# Reshaping a minibinder against a NUMOD4 motif-containing HNH endonuclease

The target, an HNH endonuclease from Actinomycetes: MNSTQNMPEMWKPVVGYEGLYEVSDLGNVRSVDRTVIYKTGQPRHYKGQTLKLKPAHGYWRVELNRNGKPACFQVHRLVLAAFVGPLPEGKEVCHNNGNPGDNRLENLRYGTRSENQLDRVKHGTHHEVRKTHCPRGHRLADPNLRADQKRKGKRVCLACGRAAAYVSYRKELKPFKKQLADSYYEQILGYANEATPPGAHITITWKETQ

The starting binder, 65 residues long: QYDFPKRRKKAEEVTKKIIKEKGITREELEKKLRNLFPGVPLPPAFLFSLLANMTNEQIEQVLAQ

Co-folded model of the target and the binder:
């Protein structure tokens, strides 16, 4: 999988299946190139292939084989286990946009049952609860969430709010509001501000493939 | 959706174009951008990033500062 102008898809070993299967930050699962030695001592080479996912109750599942024993797994569990770590006690997997079929890493988190239930209640009742980005393309996730709105259960873009507030009493800057919002967004994420050391890398997950 | 490397590259392209076409220094352009925010100590990177998505009309407004 390949891509030119976007970050490439990132692959990691499926936990417990190292050397056999990998899972990606886009929710894809593949077998890897491998050599198997049979009891006869003869090697056999297998080429990696993307696996077909099976739907189950709105989630995606995949069958993995190890030592001739098949086992089925929910794809979102494989993604979080590989990229984030084991499921913390008292937590479950949450889909940030409420779509249980969307297993991109950026759409997944470990959360409480209450958070997950709140997402499900909002799932089909209001279009805005499914948003991942504001109209200007800024992510609706920390650190770009207005704290006052977050306490009310709403995800509102901090960058756009700062731009609107700044131009509200500076009429000459109103035509630049969109540019200000984008610059504030970069500042909030640690780009384009003096508090960020030169050459410092801001940890933001970029897709390797687009 | 939001592509930081692409926006930064666009801001650099616009900066270089302005410098070349108008015959001004980078320092002169920074001063013009800073004049939009009198009394606010903004980092140069913030100021130059504004150029990424400006229209030609907006750029002329900056240059008139």
């Amino acid at each position: 999988m390949n891509s030119t102008q976007n970050m490439p898809e990132m692959w990691k070993p499926v936990v417990g299946y190292e050397g056999l299967y990998e899972v990606s930050d886009l929710g894809n699962v593949r077998s890897v190139d491998r050599t198997v030695i049979y009891k006869t001592g003869q090697p056999r080479h297998y080429k990696g292939q993307t696996l077909k996912l099976k739907p189950a109750h709105g989630y995606w599942r995949v069958e993995l084989n190890r030592n001739g024993k098949p086992a089925c797994f929910q794809v979102h569990r494989l993604v979080l286990a590989a990229f984030v770590g084991p499921l913390p006690e008292g937590k479950e997997v949450c889909h940030n946009n409420g779509n249980p079929g969307d297993n991109r890493l950026e759409n997944l988190r470990y959360g409480t049952r209450s958070e997950n239930q709140l997402d499900r209640v909002k799932h089909g009742t209001h279009h805005e609860v499914r948003k991942t980005h504001c109209p200007r393309g800024h992510r609706l996730a920390d650190p770009n969430l207005r704290a006052d709105q977050k306490r009310k259960g709403k995800r509102v873009c901090l960058a756009c709010g700062r731009a609107a507030a700044y131009v509200s009493y500076r009429k000459e800057l109103k035509p630049f509001k969109k540019q200000l919002a984008d610059s504030y967004y970069e500042q909030i994420l640690g780009y384009a501000n003096e508090a960020t050391p030169p050459g410092a890398h801001i940890t933001i997950t970029w897709k390797e493939t687009q | 959706q939001y592509d930081f490397p692409k926006r930064r590259k666009k801001a650099e392209e616009v900066t270089k174009k302005i410098i070349k076409e108008k015959g001004i220094t980078r320092e002169e352009l920074e001063k013009k951008l800073r004049n939009l925010f009198p009394g606010v100590p903004l980092p140069p990177a913030f100021l130059f990033s504004l150029l990424a998505n400006m229209t030609n009309e907006q750029i002329e407004q900056v240059l008139a500062q």

The site was largely helical. The target's Y166, L173, F176 and L180 formed a hydrophobic patch beside a polar stretch comprising Q179, D182, S183, E186 and Q187, which led into a loop carrying Y191. All structures and binding effects described here came from computation, not experiment.

## The amino terminus and central loop

In the first step, Q1V and Y2H left the binder's predicted potency about the same. Q1 had rested on target H133, while Y2 had lain against H138, D182 and Y185 and hydrogen-bonded to G137 and E186. Neither newcomer held a contact, but the binder shifted and its central loop reached target Y169, R170 and E172, perhaps compensating. The starting design remained the running best.

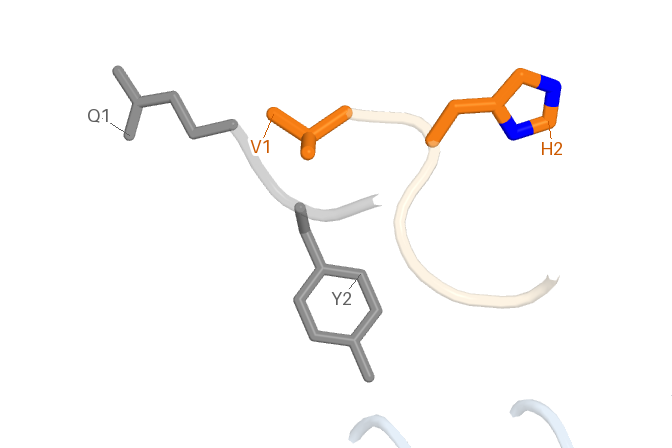
Y2H and Q1V, with old side chains gray and new ones orange; target residues, blue elsewhere, are too distant to appear. The close-ups each come from a single predicted structure, whose polar contacts are dashed; the text follows the consensus of the predictions, so the two can differ.

Under V40A, predicted binding improved greatly. Valine had only grazed target Y166, whereas alanine packed against it. The binder shifted, gaining backbone hydrogen bonds from F37 and P38 to Y166, and from P41 to target Q187. The smaller side chain probably let the loop's main chain approach more closely. V40A was carried forward.

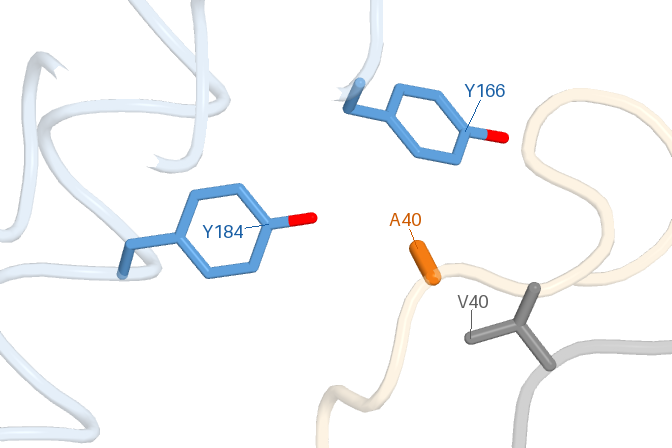
V40A with target Y166 and Y184.

## The polar stretch and its flanks

With R7P and A40L, the binder was predicted to bind far more weakly than the running best. No reliable pose emerged. R7, in the first helix, had formed salt bridges with target D182 and E186 and hydrogen bonds with Q179 and S183. Proline cannot supply these, and leucine may have crowded target Y166, so either replacement could have been responsible.

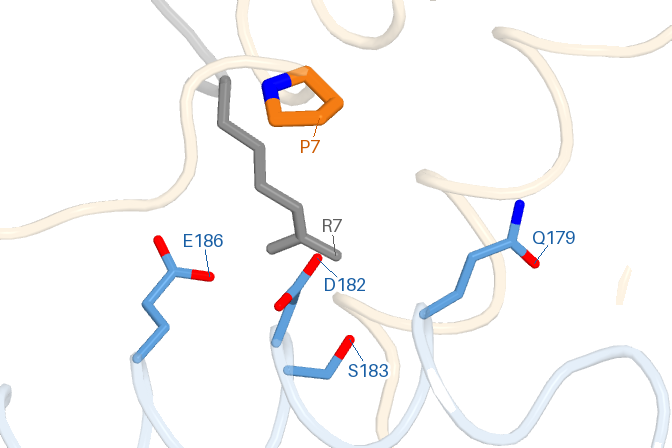
R7P with target Q179, D182, S183 and E186.

Introduced into the running best, N53Y produced a large loss in computed binding. N53, in the third helix, had made a backbone hydrogen bond to target Q179. The variant could not be placed with confidence, possibly because the ring found no room against the target helix.

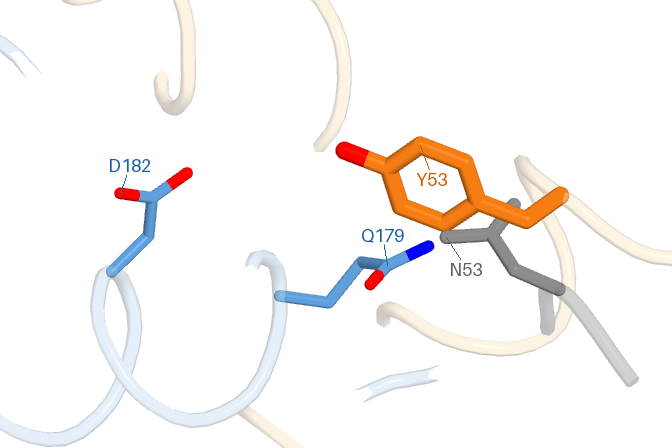
N53Y with target Q179 and D182.

Together, F4L, P43K and Q61M rendered the binder more potent in the prediction. F4 had touched only target E186; leucine also reached Y191 and I204. K43 exchanged proline's packing on target Q187 for a backbone hydrogen bond, plausibly because lysine has the amide hydrogen that proline lacks. M61 offered target F176 a greasier partner than glutamine had. All three were kept, their contributions unresolved.

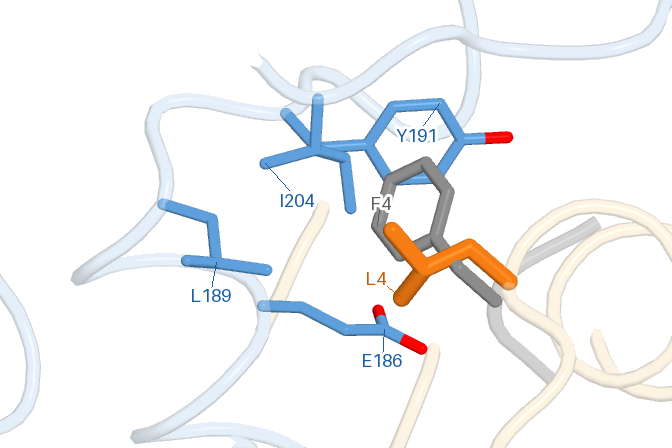
F4L with target E186, L189, Y191 and I204.

Modelled binding under Y2Q, R8Q and L50E was severely impaired, and no dependable pose remained. Y2 had covered target H138 and Y185, R8 had leaned on Y191, and L50 had nestled against Q179, L180 and S183. Burying a carboxylate near target D182 seemed the likeliest cost, though it was not isolated.

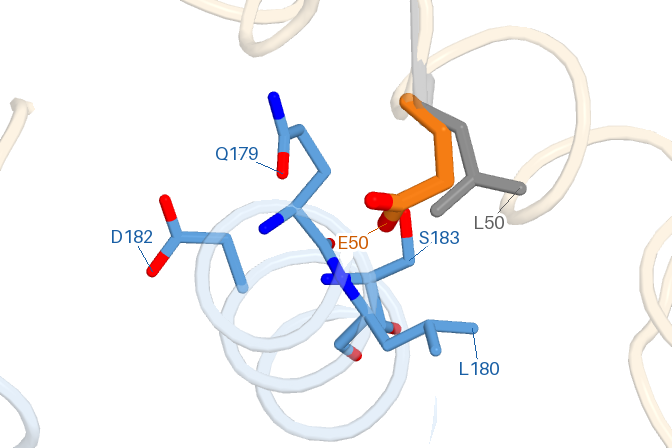
L50E with target Q179, L180, D182 and S183.

The P38S binder was expected to bind about as strongly as the running best. Serine preserved the backbone hydrogen bond to target Y166, suggesting that the main chain mattered more here than the proline ring. Some packing elsewhere lapsed, and proline stayed.

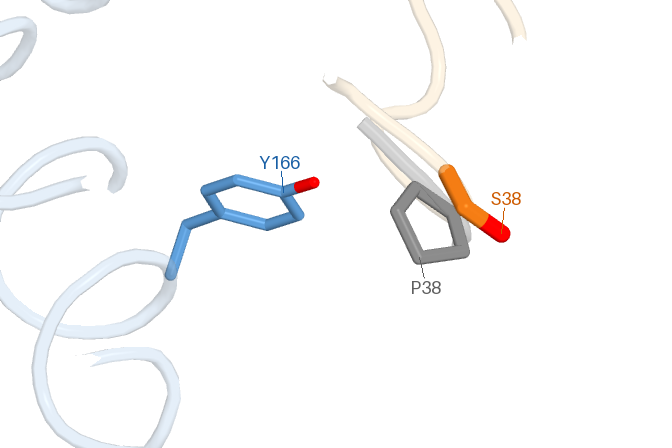
P38S with target Y166.

Introducing K43P and M61K produced a large predicted loss in binding. Restoring proline removed the backbone hydrogen bond to target Q187, consistent with a need for that amide hydrogen. Meanwhile, K61 scarcely reached target F176, where methionine had packed. Both losses may have counted.

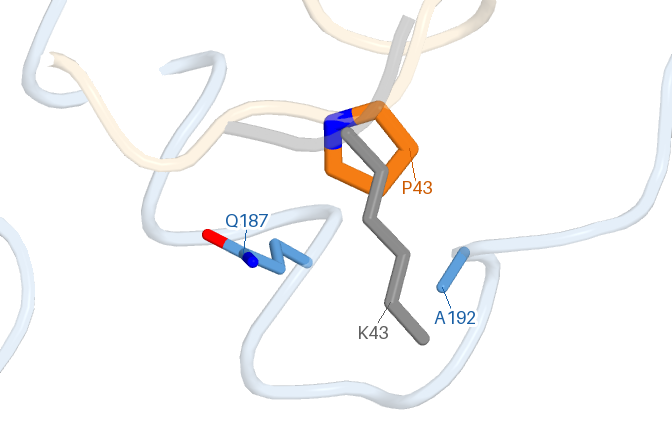
K43P with target Q187 and A192.

Q1H, L4R and P41T rendered the modelled binder far less potent. H1 settled onto target H133, but R4 lost leucine's hydrophobic contacts with Y191 and I204, and T41 lost proline's hold on Y184 and Q187. The binder shifted, and its loop also gave up its hydrogen bonds to target Y166. No single replacement could be blamed.

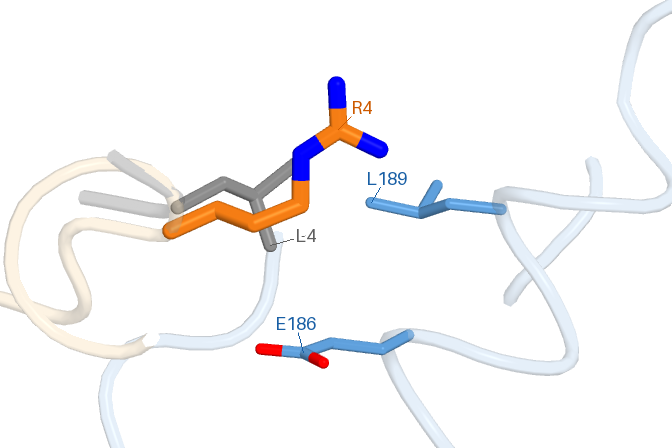
L4R with target E186 and L189.

Under L4Y, predicted binding was preserved. Tyrosine kept the contact with target E186 but not those with Y191 and I204, so these appeared dispensable and probably did not alone explain the preceding loss. Leucine was retained.

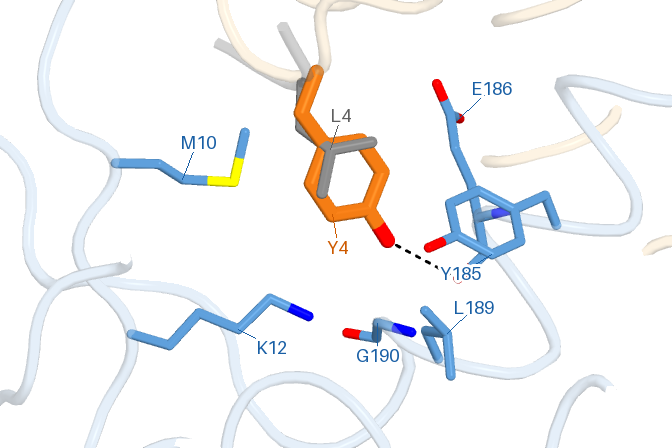
L4Y with nearby target residues, including Y185, E186 and L189.

## The hydrophobic patch

The binder carrying R26K and L50F was computed to bind much more weakly than the running best. R26 had merely brushed target E194, and lysine made no lasting contact. F50 stayed on target L180 and S183 but lost Q179, while binder F37 left L180 and S49 lost its hydrogen bond to S183. The larger ring may have displaced its neighbours.

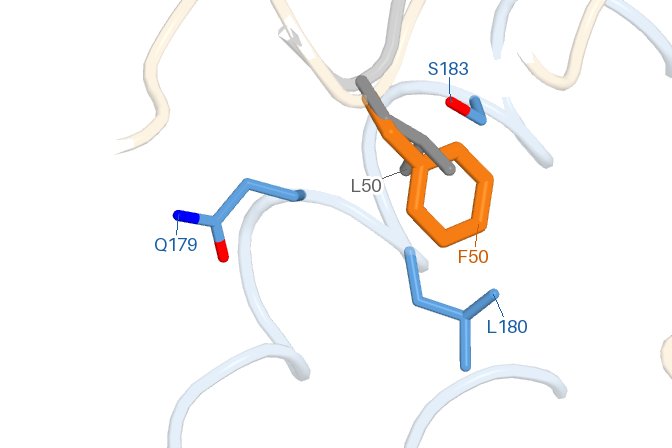
L50F with target Q179, L180 and S183.

On its own, F37Y produced a large loss in predicted binding. Phenylalanine had contacted target Y166, L173, F176 and L180; tyrosine kept only the latter two and lost the backbone hydrogen bond to Y166. This nonpolar pocket apparently accommodated even one added hydroxyl poorly.

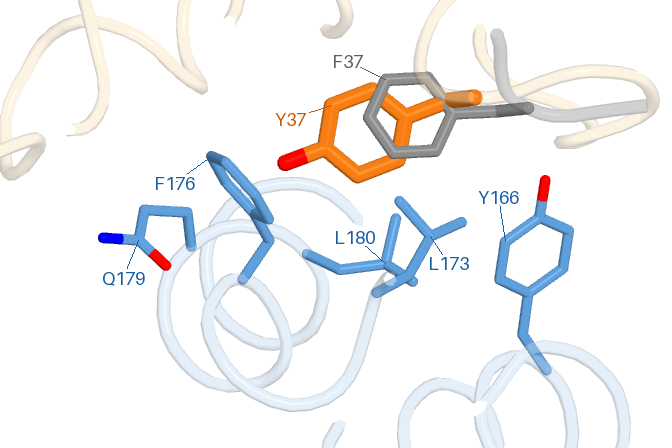
F37Y with target Y166, L173, F176, Q179 and L180.

L36Y, S49Q and L50A made the binder far less potent in the model. Y36 still lay on target L173 and F176, but Q49 traded serine's hydrogen bonds to S183 and E186 for simple packing on E186. A50 lost leucine's packing on target Q179, L180 and S183, and the pose moved. Leucine thus seemed to suit position 50 in size and polarity, although it was never replaced alone.

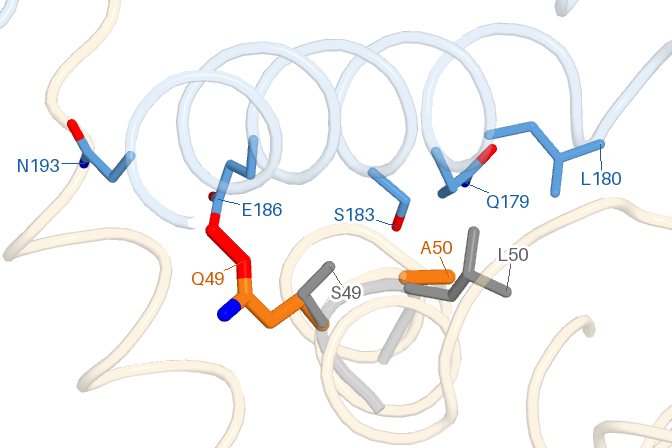
L50A and S49Q with target Q179, L180, S183, E186 and N193.

Computed binding under Y2Q, F37R and Q58M was greatly impaired, with no trustworthy pose to inspect. Arginine would have brought charge into the pocket F37 had filled, methionine could not reproduce Q58's hydrogen bonds to target P175 and Q179, and glutamine lacked the ring Y2 had laid against H138 and Y185. Any of these could have contributed.

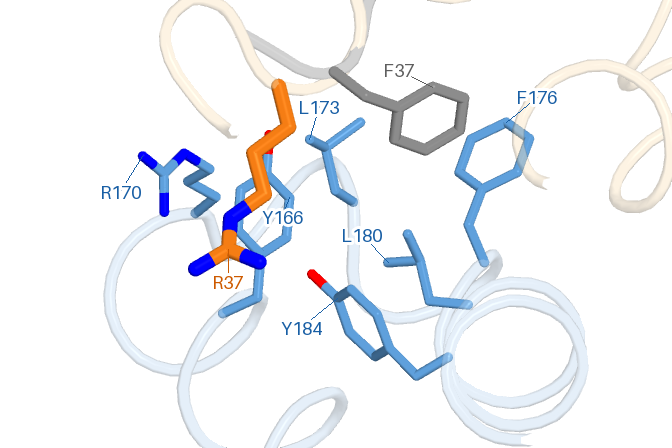
F37R with surrounding target residues, including Y166, L173, F176 and L180.

## Around target E186 and Q187

With P41T and F46P, the binder was predicted to bind more strongly than the running best. T41 kept the backbone hydrogen bond to target Q187 but stopped packing on Y184, which gained a backbone hydrogen bond from binder A40. P46, early in the third helix where proline is often tolerated, packed on target S183, Q187 and A192 rather than E186, Q187 and Y191. Removing bulk may have seated the loop better, despite lost polar contacts to target D182 and S183. Both replacements were kept; P41T had also appeared in a losing combination, so its own effect remained unclear.

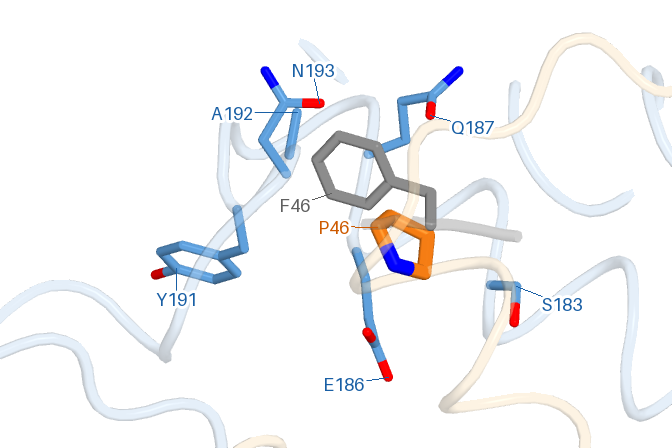
F46P with target S183, E186, Q187, Y191, A192 and N193.

Introduced into this new running best, R7P, V14F and L36F produced a loss in modelled binding. Position 14 made no stable contact before or after, and F36 kept leucine's partners, target L173 and F176. P7, however, lost arginine's entire network with target Q179, D182, S183 and E186, and the binder shifted. That again pointed to proline, which may also have distorted the first helix.

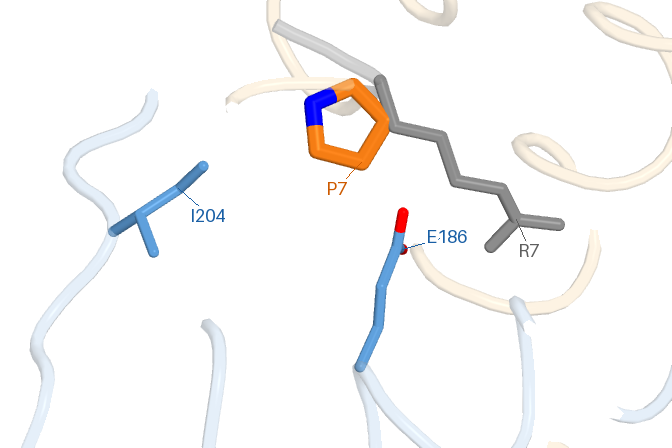
R7P with target E186 and I204.

L4V and S49A rendered the binder neither more nor less potent in the prediction. Valine kept target E186 and added Y191, while alanine forfeited serine's hydrogen bond to E186. New hydrogen bonds from binder Y2 and R8 to the target backbone may have offset that. Neither replacement was adopted.

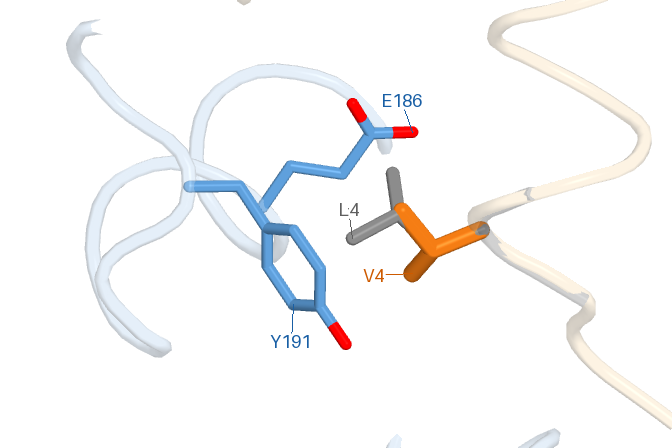
L4V with target E186 and Y191.

## The whole interface

The best design carried F4L, V40A, P41T, P43K, F46P and Q61M, and was predicted to bind far better than the start, with a confidently modelled interface.

Its sequence: QYDLPKRRKKAEEVTKKIIKEKGITREELEKKLRNLFPGATLKPAPLFSLLANMTNEQIEMVLAQ

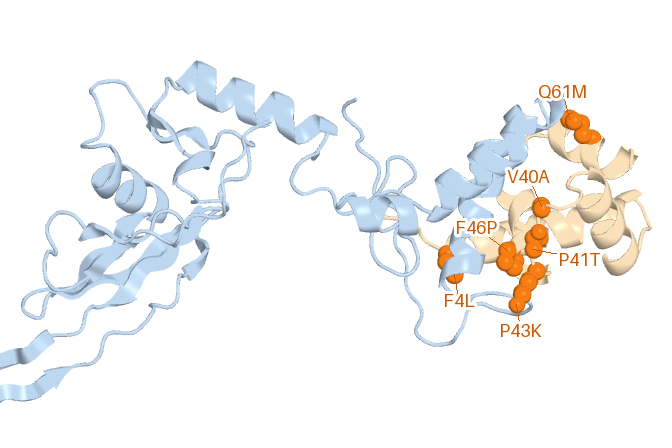
The final complex, with the target pale blue, the binder pale orange and side chains that differ from the start as orange spheres.

The predictions favored a binder that covered the target's hydrophobic patch with phenylalanine at 37 and leucine at 50, flanked by nonpolar side chains at 36 and 61. They also favored a central loop whose backbone could hydrogen-bond to target Y166, Y184 and Q187. Alanine at 40 was the clearest gain, while lysine at 43 and the T41 and P46 pair were supported only in combinations. Arginine at 7 complemented the target's acidic stretch, and glutamine at 58 supplied hydrogen bonds beside the patch. Positions 1, 2 and 38 tolerated some change, and position 4 accepted several uncharged side chains.

The predictions argued most directly against tyrosine at binder positions 37 and 53. From combined replacements, they also cautioned against proline at 7 or 43, bulk at 40, charge at 4, 37, 50 or 61, and anything much larger or smaller than leucine at 50.